# Fitting a minibinder to the UPF0301 protein CK539_03695

The target, UPF0301 protein CK539_03695 from Bacteroidota or one domain of it: MFAKNKLKPLPGRLLVAEPYLHDSHFKRAVVLLVEHNEKGSVGFILNKPLEFNVADAINNFPAFDSKACYGGPVHGDQLYFVHTLGTKIKDSIPIGNGLFWLGNFEEVKLLILANLIDSSQIIFFVGYAGWEVGQLEKEILEKSWFVSNSDHALIFKTDSSAMWTETVKKMGKSFAQMVNFPKDPSMN

The starting binder, 64 residues long: MLIIFFNFEVIKALVEAQYGFDDEDRKKESAIIIQMLKDRGQEKELAFFKKQLKKSDKKRAKEQ

Computed backbone of the complex, before any changes:
């Protein structure tokens, strides 16, 4: 029996997959929600790294040691980004807790060239996870996802392999019991 | 809008990311990538993608 979840989905909050979620895109995923409104919801998977450097996949991208993450299955040829740079990046969209997404990419390039940002302040995503209007709320009611507040150290400084476990531990004792669940339910 | 160029490293990474997906999701994701490579005229990358998928399928079959 899983713990009750009290938080509503909002931009800047995390969606934490229940231990045995069937959708293979989202097995033990931690998703950062960046949009939740009358058009639906948008998020990025935080804990599914891709083994290529973003600088090698985008034309005219300055040298920058940052691997992309698999953000989700929608628009898998497009790159998105989340950052803590705030108003340094024109047209950035705030999502709370000092987090922003998107913004003027030419300004990102200039900051990289000037050595004014590092990979701990920005994450790049290939594709995104999307929910139609009402769909995310239904999945939360069905306990497919639990909602948690975000934490900069969790997002930017936690290994992908530990992120689900660390997030669950931070959600409280009733949730922390899930860390003892086997990854494969057939392995009792 | 930032468009990713599907070079060989990106293709290899995308195939590796799909390794754990079920067969239905892998087919759907692969079909989308195949169509994108065709639309862009990236014939060498398309051939490489199909080769990487076959290697991945063979490895998955051994682990079943």
């Amino acid at each position: 029996m899983f713990a009750k979840n009290k938080l509503k989905p909002l931009p800047g909050r995390l969606l934490v997959a229940e231990p045995y979620l069937h959708d293979s895109h989202f097995k033990r995923a931690v998703v950062l929600l960046v949009e939740h409104n009358e058009k639906g919801s948008v998020g990025f998977i935080l804990n599914k790294p891709l083994e290529f450097n973003v600088a090698d996949a985008i034309n005219n991208f300055p040298a920058f040691d940052s691997k992309a993450c698999y953000g989700g299955p929608v628009h898998g040829d497009q790159l998105y980004f989340v950052h803590t740079l705030g108003t340094k990046i024109k047209d950035s969209i705030p999502i709370g807790n000092g987090l922003f997404w998107l913004g003027n990419f030419e300004e990102v390039k200039l900051l990289i060239l000037a050595n004014l940002i590092d990979s701990s302040q920005i994450i790049f995503f290939v594709g995104y996870a999307g929910w139609e209007v009402g769909q995310l709320e239904k999945e939360i009611l069905e306990k497919s996802w639990f909602v948690s507040n975000s934490d900069h150290a969790l997002i930017f400084k936690t290994d992908s392999s530990a992120m689900w476990t660390e997030t669950v531990k931070k959600m409280g004792k009733s949730f922390a019991q899930m860390v003892n669940f086997p990854k494969d339910p057939s392995m009792n | 809008m930032l468009i990713i160029f599907f070079n060989f490293e990106v293709i290899k990474a995308l195939v590796e990311a799909q390794y754990g997906f079920d067969d239905e999701d892998r087919k759907k994701e692969s079909a989308i990538i195949i169509q994108m490579l065709k639309d862009r005229g990236q014939e060498k990358e398309l051939a490489f993608f199909k080769k990487q998928l076959k290697k991945s399928d063979k490895k998955r079959a051994k682990e079943q």

## The site

The binder's N-terminal loop runs along target residues Asp77 to Leu79 and past Ala57. Its helix 1 lies against target Glu51 and Phe52, while a second loop and helix 2 reach target Ser24, His25 and Asp77.

Nothing here is measured in a laboratory: every structure and outcome is a computed prediction. Each round makes one or more replacements in the template, the best binder so far, and is compared with it.

## The N-terminal loop and helix 1

Round 1 makes the replacement Val10Ile in helix 1, where valine rests on target Phe52. Computed binding goes down. Isoleucine also reaches target Ala57 and binder Glu29 gains a hydrogen bond to target Tyr70, but binder Asn7 loses its bond to the backbone of target Asp56. The extra bulk may nudge the helix aside.

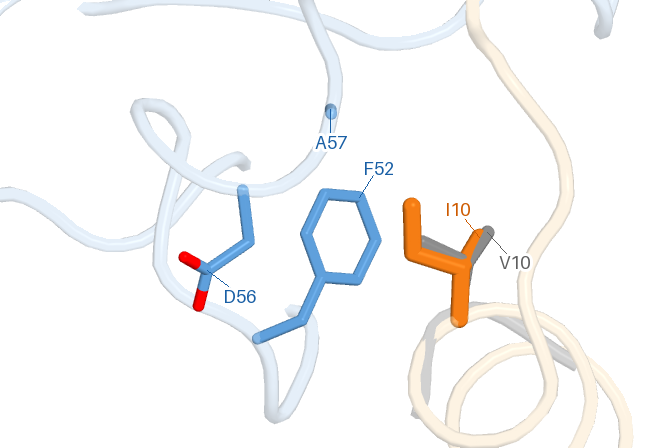
Val10Ile near target Phe52, Asp56 and Ala57, with the old side chain gray, the new one orange and target residues blue. In every panel, a dashed line is a polar contact in that particular model; the text follows the consensus of the predictions, so the two can differ.

Round 2 tries Ile4Glu. This loop isoleucine shares a backbone hydrogen bond with target Asp77 and packs against Asp77, Gln78, Leu79 and Val126. The variant scores far below the template and cannot be placed reliably. A carboxylate probably suits neither the hydrophobic neighbors nor the nearby aspartate.

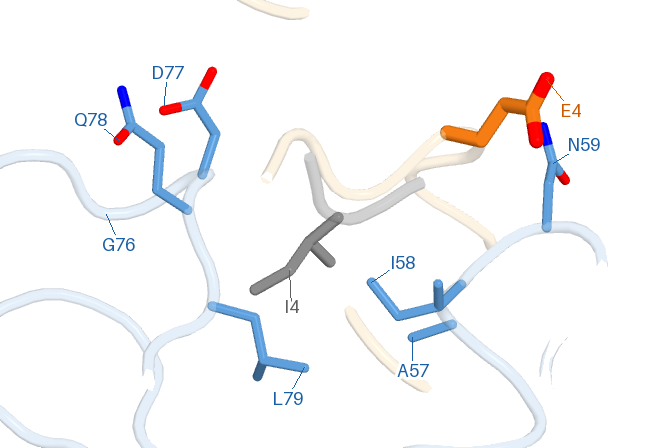
Ile4Glu laid onto the template's pose, near target Ala57, Asp77 and Leu79.

Round 3 combines Ile3Tyr, at a residue touching target Gln78, with Ile4Trp. The pair is expected to reduce affinity sharply, and no dependable pose emerges. Either ring could be too large for this stretch.

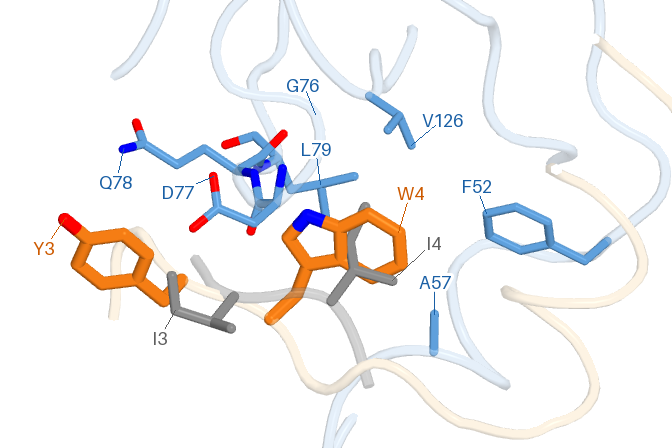
Ile3Tyr and Ile4Trp near target Gln78, Leu79 and Val126.

Round 4 tests Phe6His, where the phenyl ring lies against target Asp77. Computed binding drops steeply, leaving the binder's position uncertain. Although histidine could hydrogen-bond to aspartate, the larger nonpolar face of phenylalanine seems to matter more.

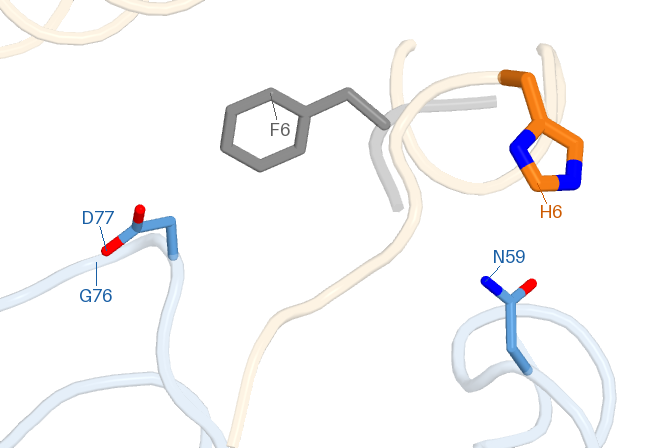
Phe6His laid onto the template's pose, near target Asn59, Gly76 and Asp77.

Round 5 makes Glu9Lys in helix 1, where glutamate sits near the like charge of target Asp56. The modelled interface improves, and this becomes the template. Lysine forms a salt bridge with Asp56 and packs against it and Phe52, plausibly turning repulsion into attraction. Binder Ile4 trades target Gln78 for Ala57, binder Val10 also reaches Ala57, and binder Leu14 meets target Leu50.

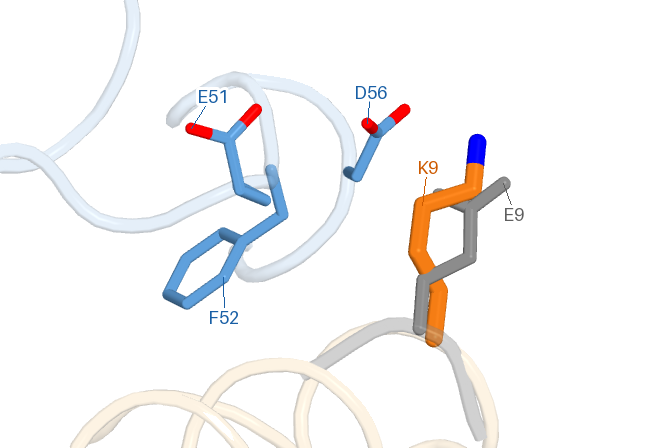
Glu9Lys near target Glu51, Phe52 and Asp56.

Round 6 brings Ala13Gly, removing a methyl group that touches target Glu51 and Phe52. The change is predicted to destabilize the complex greatly. The binder adopts another pose, with no lasting target contact at glycine. Lost packing and a more flexible helix may both contribute.

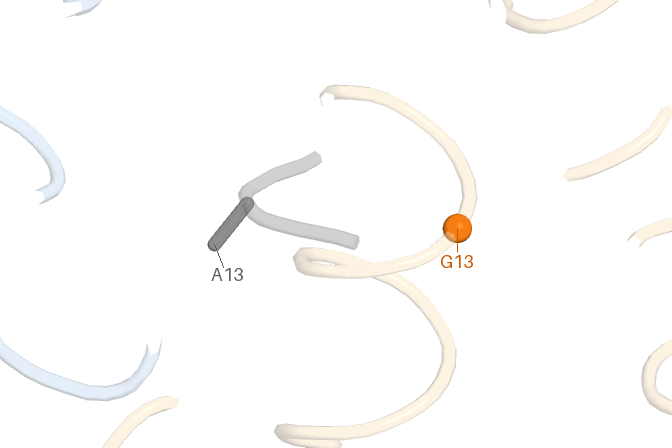
Ala13Gly, with the old binder laid onto the new pose.

## Helix 2 and the loop around Ala57

Round 7 introduces Ile33Tyr in helix 2, at a residue with no consistent target contact. The variant scores far below the template and has no reliable pose. Interface contacts do not explain this; the ring may disturb the binder's own packing.

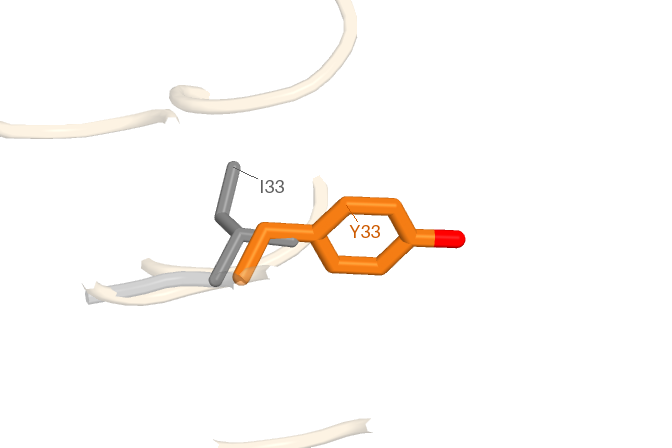
Ile33Tyr laid onto the template's pose, with no target residue close enough to draw.

Round 8 makes Phe5Tyr, where only a backbone hydrogen bond links the residue to target Ala57. Computed binding is essentially unchanged, so the template stays. Tyrosine keeps that bond, and its hydroxyl finds no target partner.

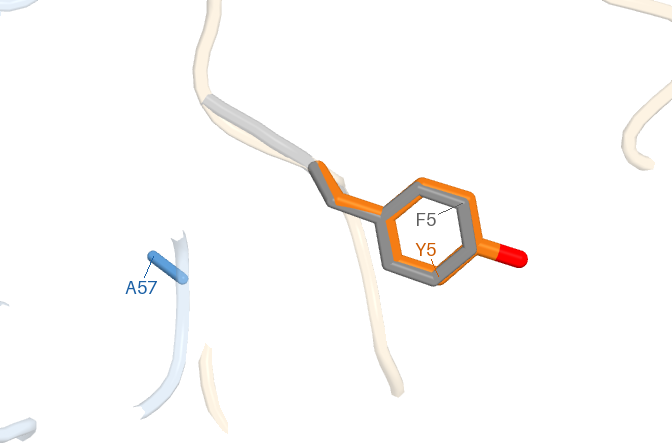
Phe5Tyr beside target Ala57.

Round 9 pairs Ile33Tyr with Leu2Ile. Binder Leu2 has a backbone hydrogen bond to target Leu79 and packs against Leu79 and Phe105. The modelled interface deteriorates severely, and the pose becomes uncertain. Tyr33 alone does as much, so this says little about Ile2.

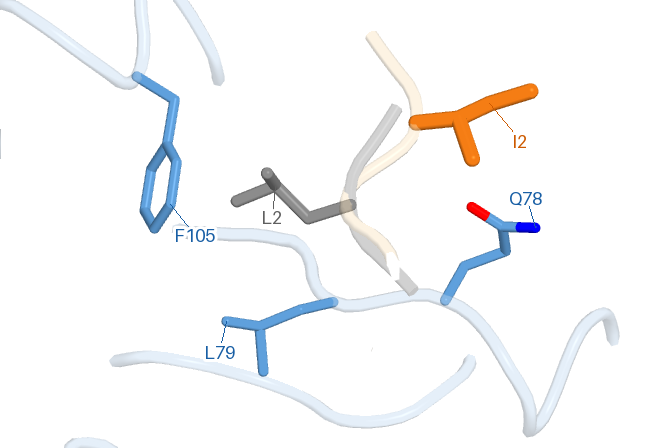
Leu2Ile near target Gln78, Leu79 and Phe105.

Round 10 combines Phe5Asn, Val10Thr and Ala13Gly, along the face that meets target Ala57, Phe52 and Glu51. Predicted affinity falls a long way, with no trustworthy placement. Gly13 could account for the loss by itself, masking the other replacements.

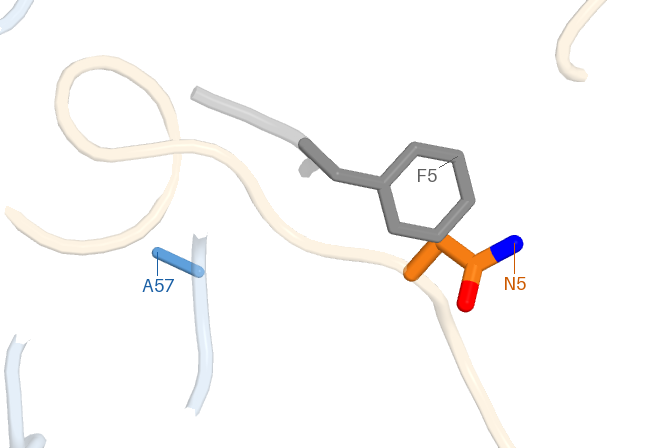
Phe5Asn laid onto the template's pose, beside target Ala57.

## The helical face and flanking loops

Round 11 makes Val10Thr, Ala17Phe and Met36Ile. Valine contacts target Phe52 and Ala57, alanine only grazes Leu50, and methionine lies against Asp77. The set is expected to enhance affinity and becomes the template. Thr10 and Ile36 keep their predecessors' contacts, while Phe17 spreads across target Lys48, Leu50 and Tyr70; binder Lys9 no longer touches Phe52. The ring's added nonpolar packing is a plausible cause, but none of the replacements is tested alone.

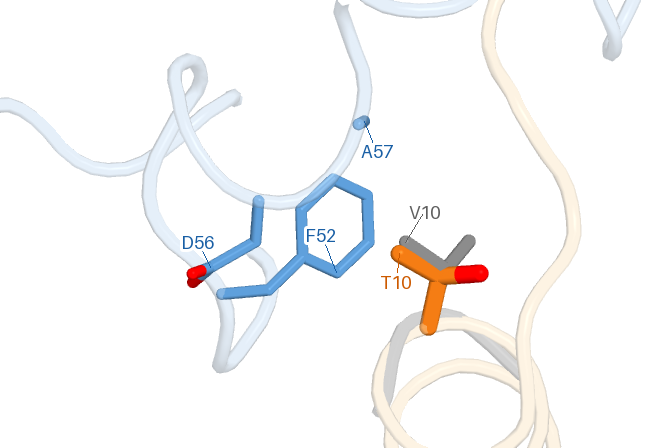
Val10Thr near target Phe52, Asp56 and Ala57.

Round 12 tries Phe6Leu and Phe21Ser, removing rings that lie against target Asp77 and against Ser24 and His25, respectively. The variant scores far below the template. Leu6 makes no persistent target contact, Ser21 hydrogen-bonds to His25, and binder Asp25 stops packing on Ser24. One hydrogen bond probably cannot repay the lost aromatic surface, though the two effects cannot be separated.

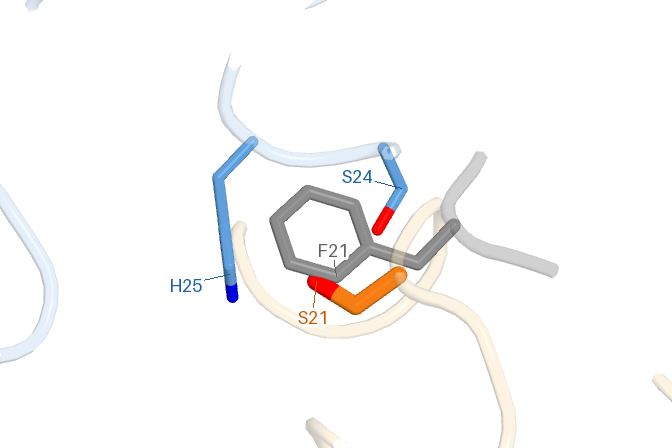
Phe21Ser near target Ser24 and His25.

Round 13 returns to Ile33Tyr on the current template, where isoleucine still lacks a steady target partner. Computed binding again plunges, and no reliable pose is found. This is consistent with a problem inside the binder.

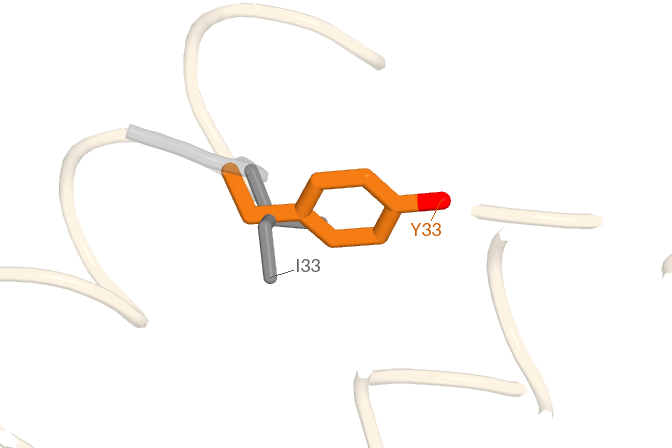
Ile33Tyr laid onto the template's pose, with no target residue in range.

Round 14 combines Met1Asn, Ile4Tyr and Asp25Thr. Methionine touches target Gln78, and isoleucine packs against Ala57, Asp77, Leu79 and Val126. Aspartate hydrogen-bonds to target Ser24 and contacts Ser24 and His25, close to the like charge of Asp23. The modelled interface deteriorates. Asn1 only brushes target Gln78 and Tyr80, and Tyr4 bonds to the Gly76 backbone but loses Leu79. Thr25 keeps its packing without the hydrogen bonds, although binder Asp22 gains one to Ser24. Any of these losses might outweigh the gains and the relief of repulsion.

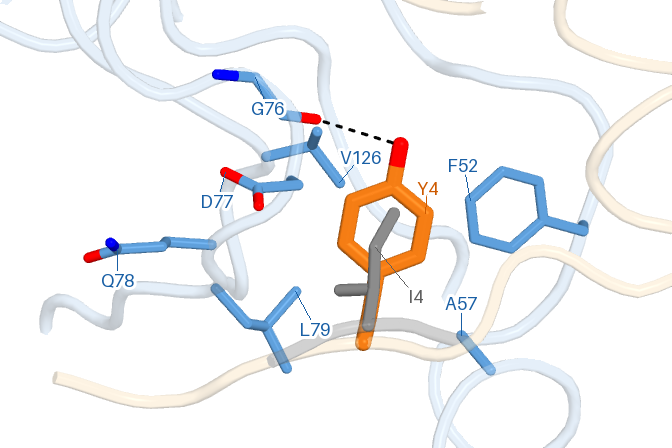
Ile4Tyr near target Gly76, Asp77, Leu79 and Val126.

Round 15 tests Phe5Asn alone, at the residue whose backbone bonds to target Ala57. It is predicted to stabilize the complex and is carried forward. Asparagine keeps that bond, packs against Ala57, and adds hydrogen bonds to the Ala57 backbone and to target Asn59, while binder Asp25 loses its packing on His25. A short amide apparently reaches polar partners that neither aromatic ring could use.

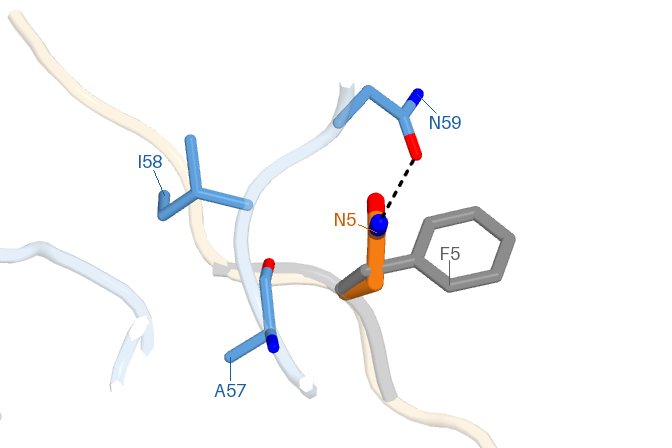
Phe5Asn near target Ala57, Ile58 and Asn59.

Round 16 pairs Thr10Ile, against target Phe52 and Ala57, with Asp25Glu, at the residue bonded to Ser24. Computed binding goes down sharply, and the pose is unresolved. Ile10 also fared poorly in round 1, and the longer glutamate may miss Ser24 while still repelling target Asp23.

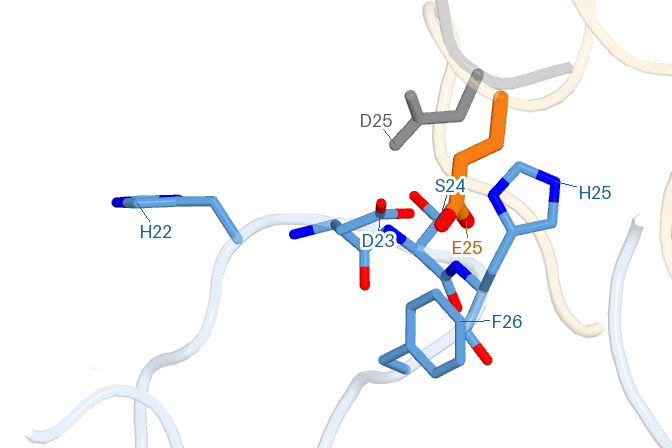
Asp25Glu laid onto the template's pose, near target Asp23, Ser24 and His25.

Round 17 combines Leu2Ile, against target Leu79 and Phe105, with Ile32Lys, at a helix 2 residue that scarcely reaches target Pro73. The variant scores above the template and replaces it. Ile2 retains leucine's contacts and adds target Phe81, while Lys32 hydrogen-bonds to the Pro73 backbone. Binder Asp25 and Glu29 now pack against target His25, and Glu29 lets go of Tyr70. Fuller hydrophobic packing, the new bond or both could explain the gain.

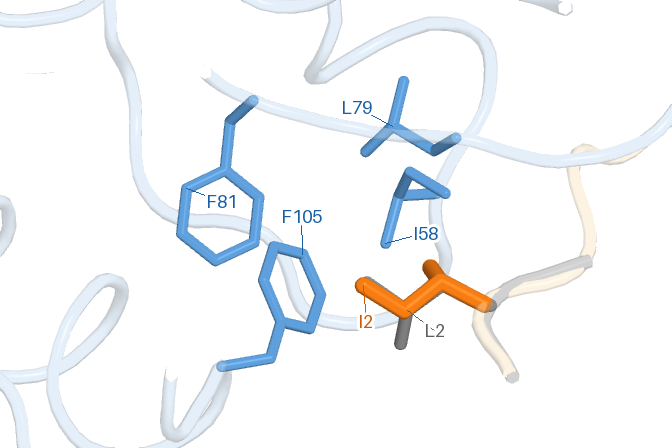
Leu2Ile near target Leu79, Phe81 and Phe105.

## The whole interface

The best design carries Leu2Ile, Phe5Asn, Glu9Lys, Val10Thr, Ala17Phe, Ile32Lys and Met36Ile. It scores far above the starting binder, and its interface is predicted with confidence.

Its sequence: MIIINFNFKTIKALVEFQYGFDDEDRKKESAKIIQILKDRGQEKELAFFKKQLKKSDKKRAKEQ

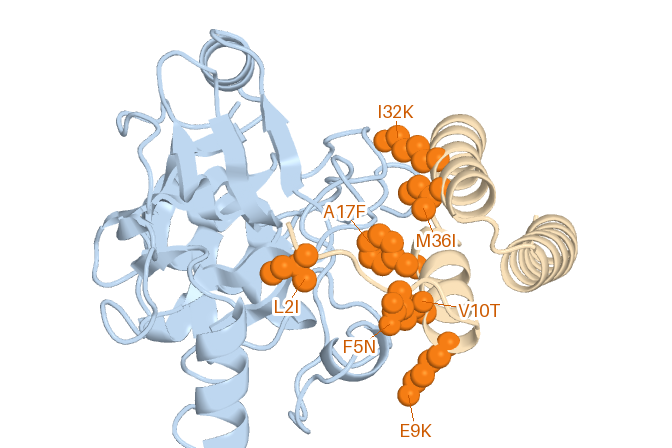
The final complex, with the target pale blue, the binder pale orange and side chains that differ from the start as orange spheres.

The predictions favor an N-terminal loop held by backbone hydrogen bonds to target Leu79, Asp77 and Ala57. Branched hydrophobic side chains at binder positions 2 and 4 cover the patch formed by target Leu79, Phe81, Phe105 and Val126. Position 5 prefers asparagine beside target Ala57 and Asn59, and position 6 prefers phenylalanine against Asp77.

In helix 1, the predictions favor lysine at 9 opposite target Asp56, valine or threonine at 10, and alanine at 13 against Phe52. Phenylalanines at 17 and 21, aspartate at 25 and lysine at 32 belong to the best combination, though their individual contributions remain untested.

The predictions argue against acidic side chains at binder positions 4 and 9, histidine at 6, isoleucine at 10, glycine at 13 and tyrosine at 33. Large rings at 4 also look unfavorable, although they appear only alongside other replacements.